# A minibinder for a bacterial HotDog ACOT-type domain-containing protein

The target is a bacterial HotDog ACOT-type domain-containing protein, with this sequence: MKRKNESKKGPDTEVRGKPVSASRSEMTEIVLPAQTNPLGKLLGGQVMHFVDMAAALAAHRHSNSYVVTASVDYIDFRNPVNLGEIVTLKSQVNRVFHTSMEVGVEVYSENMLTGEHKHTTTAYVTFVAIDEHTKKPKLVPPLILKTAEERRRFREAAERRKTRLALRYGK

The starting minibinder has 71 residues: MDLEELARRSQRVLRRFMNKHFSDGSVKFEDVSLSIFDDGDSVEIYVEFNNVRVPSELLRELQEELDRLLQ

This is the structural model for those sequences.
Amino acid sequence: MKRKNESKKGPDTEVRGKPVSASRSEMTEIVLPAQTNPLGKLLGGQVMHFVDMAAALAAHRHSNSYVVTASVDYIDFRNPVNLGEIVTLKSQVNRVFHTSMEVGVEVYSENMLTGEHKHTTTAYVTFVAIDEHTKKPKLVPPLILKTAEERRRFREAAERRKTRLALRYGK
Amino acid sequence: MDLEELARRSQRVLRRFMNKHFSDGSVKFEDVSLSIFDDGDSVEIYVEFNNVRVPSELLRELQEELDRLLQ
């Protein structure tokens, strides 16, 4: 198979790294009647659409490129979301590879009358960064992790697949 | 230290290493991740090879090249 990722583009083909905070994104939606079933519950397909949009936002902010979805994993559709509630989606890049990145999305609902918040679901979406002109995969910036929570998300993302090499340098 | 630039230079080192030792495609770039960990007291350049076994001698070579970036 011919390699899609082009190397040796000349000086400075690699790009500066970005911290997790550069991709951190929040999306807020109000649940509308057309988005619900007859019992007033937000349709699962609509949740999936919101997740895709929120995840893509984080991926775009990290890569500054077009992205295509390679995979989606959903965890725990626990708490249904009701008509008239607010859906908040929080996303960030958890882990990067050469031309791809995993984005985590946490979905919350809020009752507008009481202010009660509930965690609804967590999703992980893998994107490949695409060069608009060549239509081929392109390099994503390496990720810079600073907080314990960012490191935890990285480790959890890594658990599924690997042999690890860790290099540590103190200053 | 400019961590964003360190990350860029680290990616360049990794790319050169991969082209030198794995130009036959036995290890693909998509199977490798590069990240920078910064806890305020120390900086770690983290490289992970997924779904593939890399000889320890080659890993040692890569480590030495990355070490030079922090000098």

Every structure and outcome here reflects a computed view of the interface, and none is a laboratory measurement.

## The loop before strand 1, and strand 2

Does F29P make the starting design a better or a worse binder? A far worse one, by prediction. The binder's loop residue F29 rests against target H98, and with proline the complex has no reliable arrangement. Losing the aromatic contact, constraining the backbone, or both could be responsible.

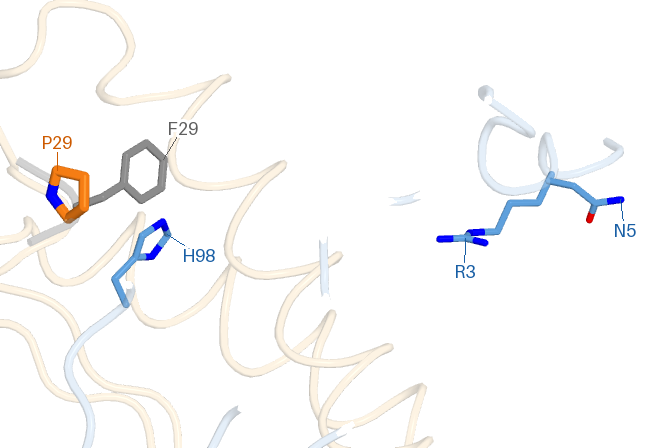
F29P, with the old side chain gray, the new one orange, and target R3, N5 and H98 blue. Here and below, any dashes link polar atoms that lie close in one sampled model; the text follows the consensus of the predictions, so the two can differ.

What does E48L do to predicted binding strength? It decreases sharply. From strand 2, the binder's E48 forms a salt bridge with target R95 and touches target R164. With leucine, the binder's placement becomes uncertain, plausibly because a hydrocarbon cannot complement these positive charges.

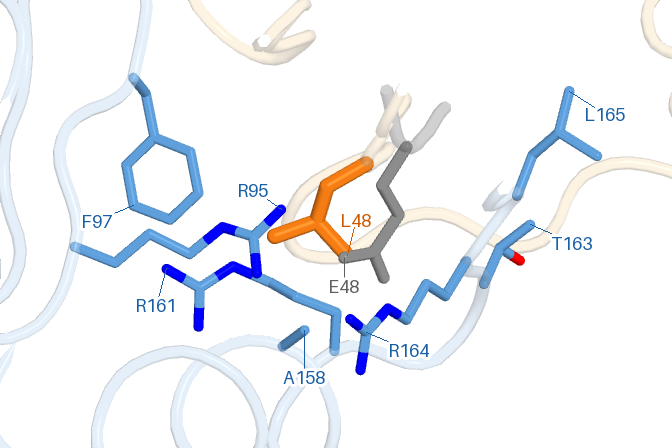
E48L among target residues including R95, F97 and R164.

If you tried E44M, what would you anticipate? A steep decline in predicted binding. Also on strand 2, E44 lies against target R168 and pairs with its charge. Methionine is similarly long but neutral, which may be why no dependable complex emerges.

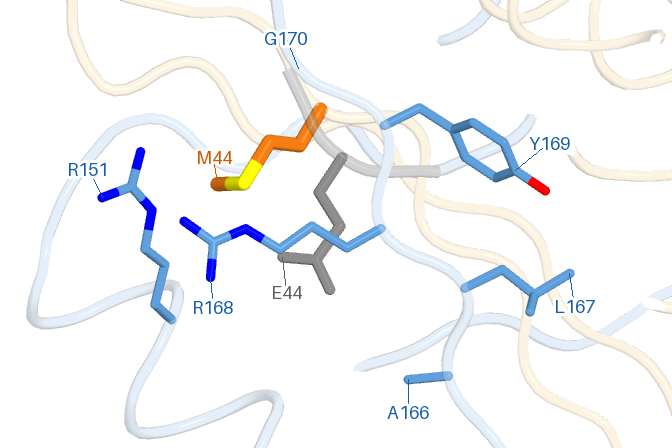
E44M with target R168 and its neighbours L167 and Y169.

Would you judge the binder better or worse with V47Q? Better, the prediction says, and this design becomes the incumbent. The backbone of V47, on strand 2, hydrogen-bonds to that of target L165, whereas glutamine holds no steady target contact and the binder shifts. Binder Q11 loses its hydrogen bond to the backbone of target V140, binder R12 loses its salt bridge to target E14, and binder R8 comes near the like charge of target R16. These contacts do not explain the gain.

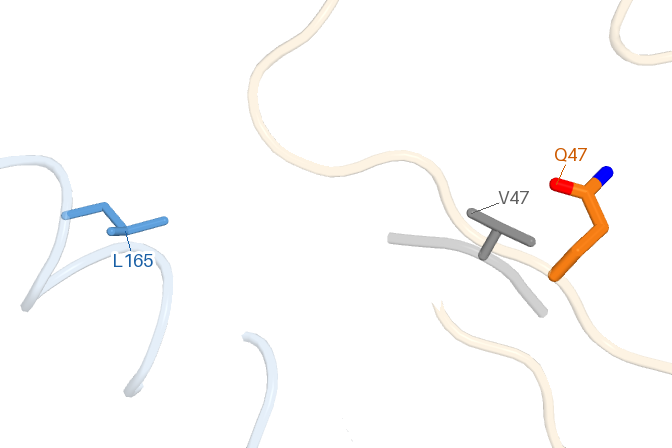
V47Q shown with target L165.

## Helix 1 and strand 1

How does R8Y affect modelled binding strength? It falls far below the incumbent's. On helix 1, R8 lies along target E14, V15 and R16. Tyrosine removes the like charge beside R16, yet the binder no longer docks convincingly. Perhaps a flexible arginine follows this target loop in a way a rigid ring cannot.

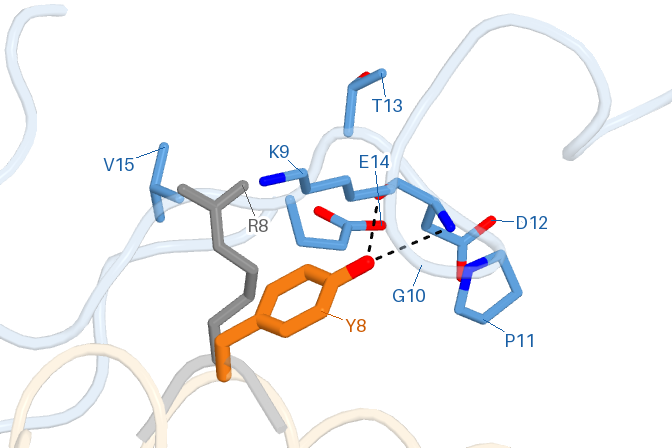
R8Y beside the target stretch from K9 to V15.

What would you expect from F37I? A decline in predicted binding. The ring of F37, on strand 1, touches target L145, R151 and F154. Isoleucine keeps L145 and R151 but misses F154, and elsewhere binder R15 stops packing against target E14. Hydrophobicity alone seems insufficient here without the reach of the ring.

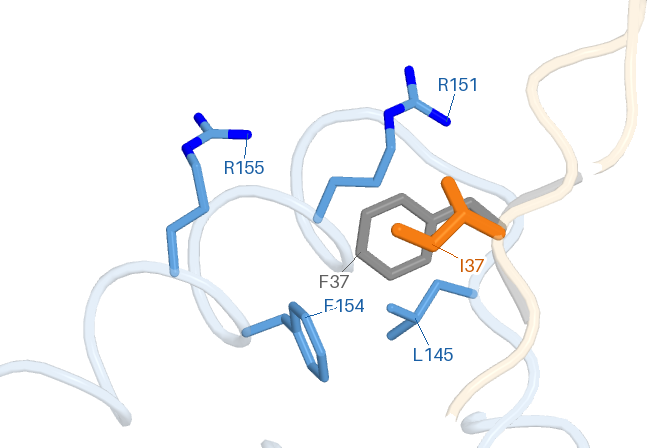
F37I with target L145, R151, F154 and R155.

Is the binder better or worse with A7Y? Much worse, as computed. The methyl group of A7, on helix 1, sits against target P142, and the tyrosine design finds no trustworthy placement. A large ring probably cannot fit where the helix approaches the target so closely.

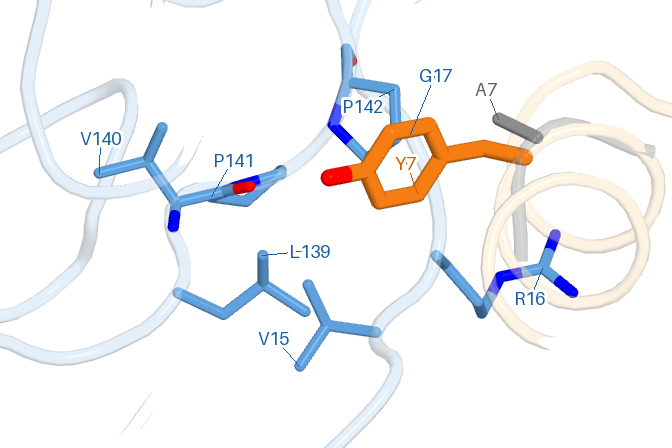
A7Y laid onto the earlier design's pose, with target residues including V15, G17 and P142.

What is the impact of A7Q on binding strength? A large predicted decrease. Glutamine is slimmer and more flexible than tyrosine, but alanine's contact with target P142 again gives way to an uncertain complex. The likely lesson is that even a flexible side chain can be too long, or too polar, for this spot.

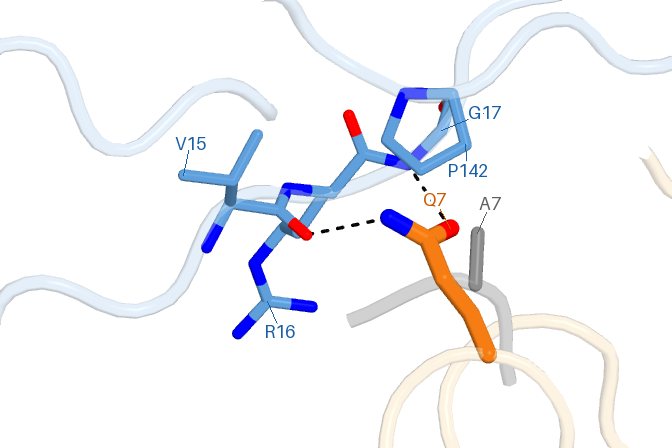
A7Q with target V15, R16, G17 and P142.

Suppose you made D38M: what would happen to binding? It is predicted to decline. D38, on strand 1, shares a backbone hydrogen bond with target L145. Methionine keeps that bond, touches target K146 and adds a hydrogen bond from its backbone to target R151. The added contacts do not account for the decline, though removing a negative charge near these basic residues might.

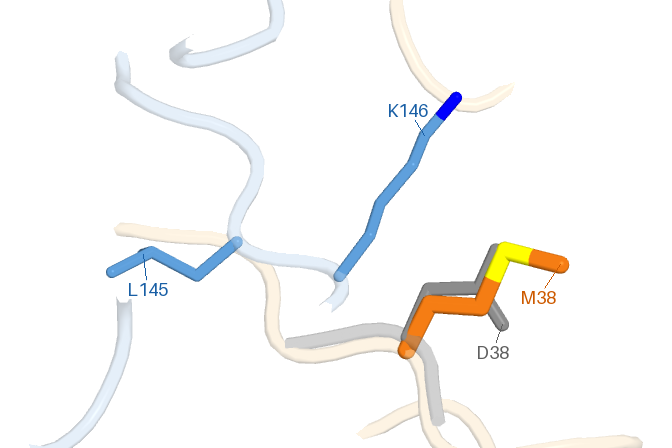
D38M beside target L145 and K146.

Does I36M give a better or a worse binder? A far worse one in the prediction. I36 joins strand 1 to the backbone of target L143 and L145 while leaning on target I144. With methionine, the binding arrangement is unresolved. Isoleucine's branched shape favors an extended strand, so it may support both the pairing and the packing.

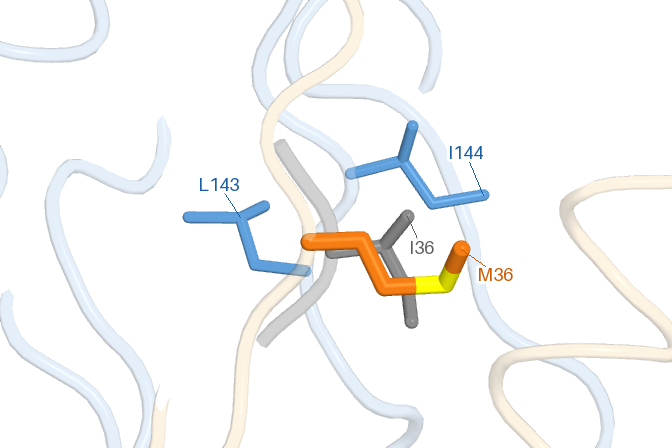
I36M beside target L143 and I144.

Where does E4Y take the computed binding strength? Steeply down. On helix 1, E4 nestles against target R16 and G17, making a salt bridge to the arginine and a backbone hydrogen bond to the glycine. The tyrosine design cannot be placed with confidence, and either lost charge or added bulk could be the cause.

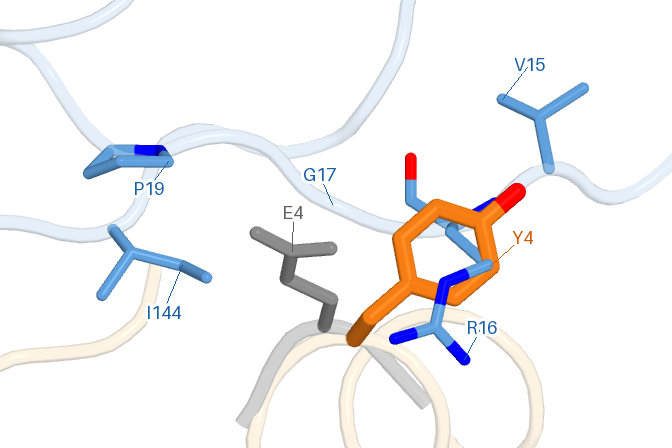
E4Y laid onto the earlier design's pose, with target residues including R16, G17 and I144.

What outcome would you anticipate for S33T? A decline in modelled binding. In the incumbent, S33 on strand 1 touches target F97. Threonine instead touches target R95 and F154 and hydrogen-bonds to the backbone of target V96, while binder R8 gains a hydrogen bond to the backbone of target E14. Why this exchange is unfavorable is not evident from the contacts.

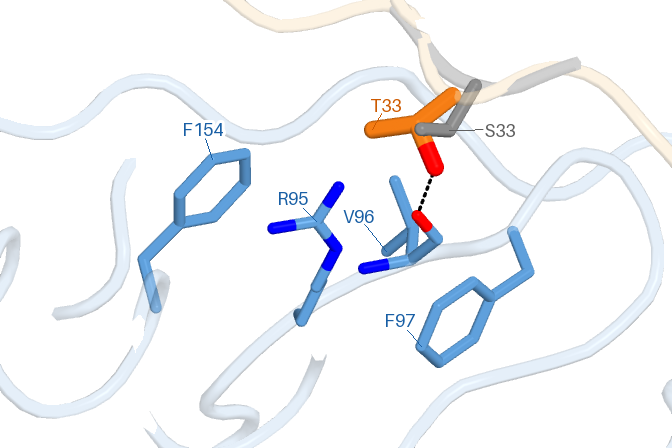
S33T with target R95, V96, F97 and F154.

## The loop after strand 2

Will N50V leave the binder better or worse? Far better, by prediction, and it joins V47Q in the new incumbent. The binder's N50 only grazes target F97 and R161, while valine settles against target K162. Elsewhere, binder E30 gains contact with target H98 and hydrogen bonds to the backbone and side chain of target T99, and the like charges of binder R8 and target R16 are no longer close. Valine may suit the hydrocarbon stem of the lysine, but the benefit could also come through these more distant adjustments.

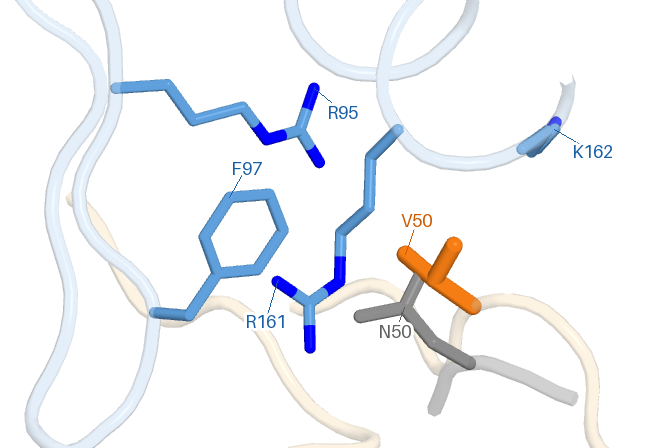
N50V with target R95, F97, R161 and K162.

## The target-facing sides of helix 1 and strand 1

What effect does R15K have on predicted binding strength? It drops a long way. R15, on helix 1, lies against target E14 and forms a salt bridge with it. Lysine instead hydrogen-bonds to the backbone of target D12, and binder Q11 also loses touch with E14. Since the charge is preserved, arginine's reach and broad hydrogen-bonding tip appear to matter.

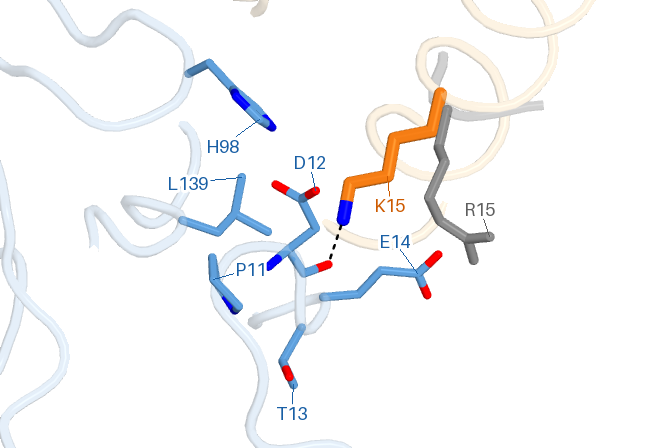
R15K with target residues including D12, T13 and E14.

And if you tried A7G, what would follow? A severe decline in predicted binding. Glycine removes the methyl group that meets target P142, leaving no well-defined complex, and it may also loosen the helix. Taken with tyrosine and glutamine, this suggests that the position needs something close to alanine's size.

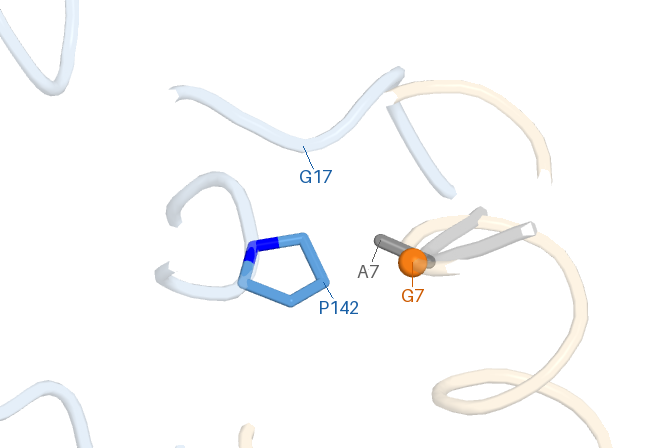
A7G laid onto the earlier design's pose, with target G17 and P142.

Does S35A make a better or a worse binder? A better one, as modelled, and the substitution is kept. On strand 1, both serine and alanine touch target F154. Binder R8 gains a hydrogen bond to the backbone of target E14, while binder S33 loses contact with target F97. A reasonable inference is that a plain methyl group suits the aromatic surface better than a hydroxyl does.

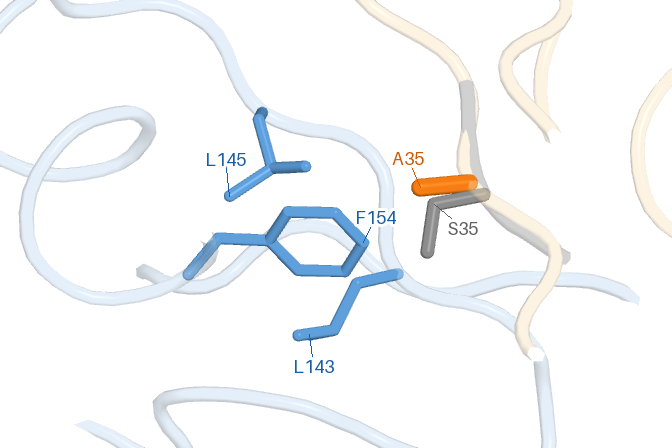
S35A with target L143, L145 and F154.

## The interface as a whole

The best design carries S35A/V47Q/N50V and is predicted to bind far better than the start, with a confidently modelled interface. Its sequence is: MDLEELARRSQRVLRRFMNKHFSDGSVKFEDVSLAIFDDGDSVEIYQEFVNVRVPSELLRELQEELDRLLQ

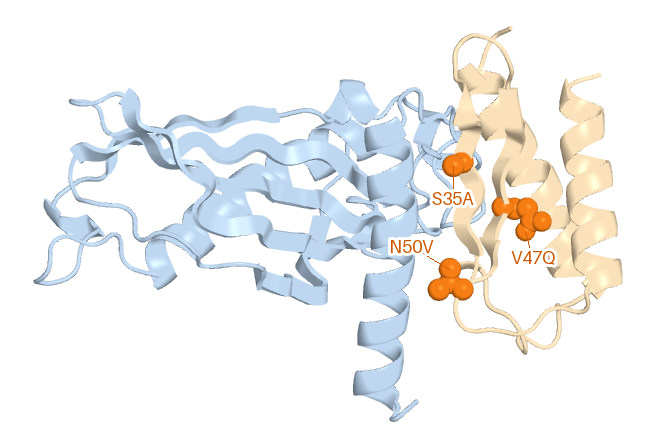
The whole final complex, with the target pale blue, the binder pale orange and the S35A/V47Q/N50V side chains as orange spheres.

So what does this target want from a binder? On helix 1, the predictions favor complementary charges: binder D2, E4 and E5 pair with target R16, and binder R12 and R15 with target E14. They prefer arginine to lysine at binder position 15 and disfavor tyrosine at 4 and 8. Against target P142, they favor alanine at position 7 over both the larger and the smaller residues tried.

On strand 1, they favor backbone pairing with target L143 and L145, with a branched isoleucine at binder position 36 and aspartate over methionine at 38. Around target F154, they favor a small nonpolar residue at binder position 35, an aromatic ring at 37, and serine over threonine at 33.

In the binder's loops, they favor phenylalanine over proline at 29, beside target H98, and valine at 50, against target K162. Binder E30 hydrogen-bonds to target T99 and S100, though no substitution tests its importance. On strand 2, they favor an acidic residue at 48 for target R95, and glutamine at 47 for reasons the contacts leave open. The preference for binder E44 comes from the starting pose, and that residue has no target contact in the best design.

Overall, the predictions favor keeping paired charges and closely fitting side chains, and they warn against assuming that a conservative substitution is harmless or that extra contacts make a better design.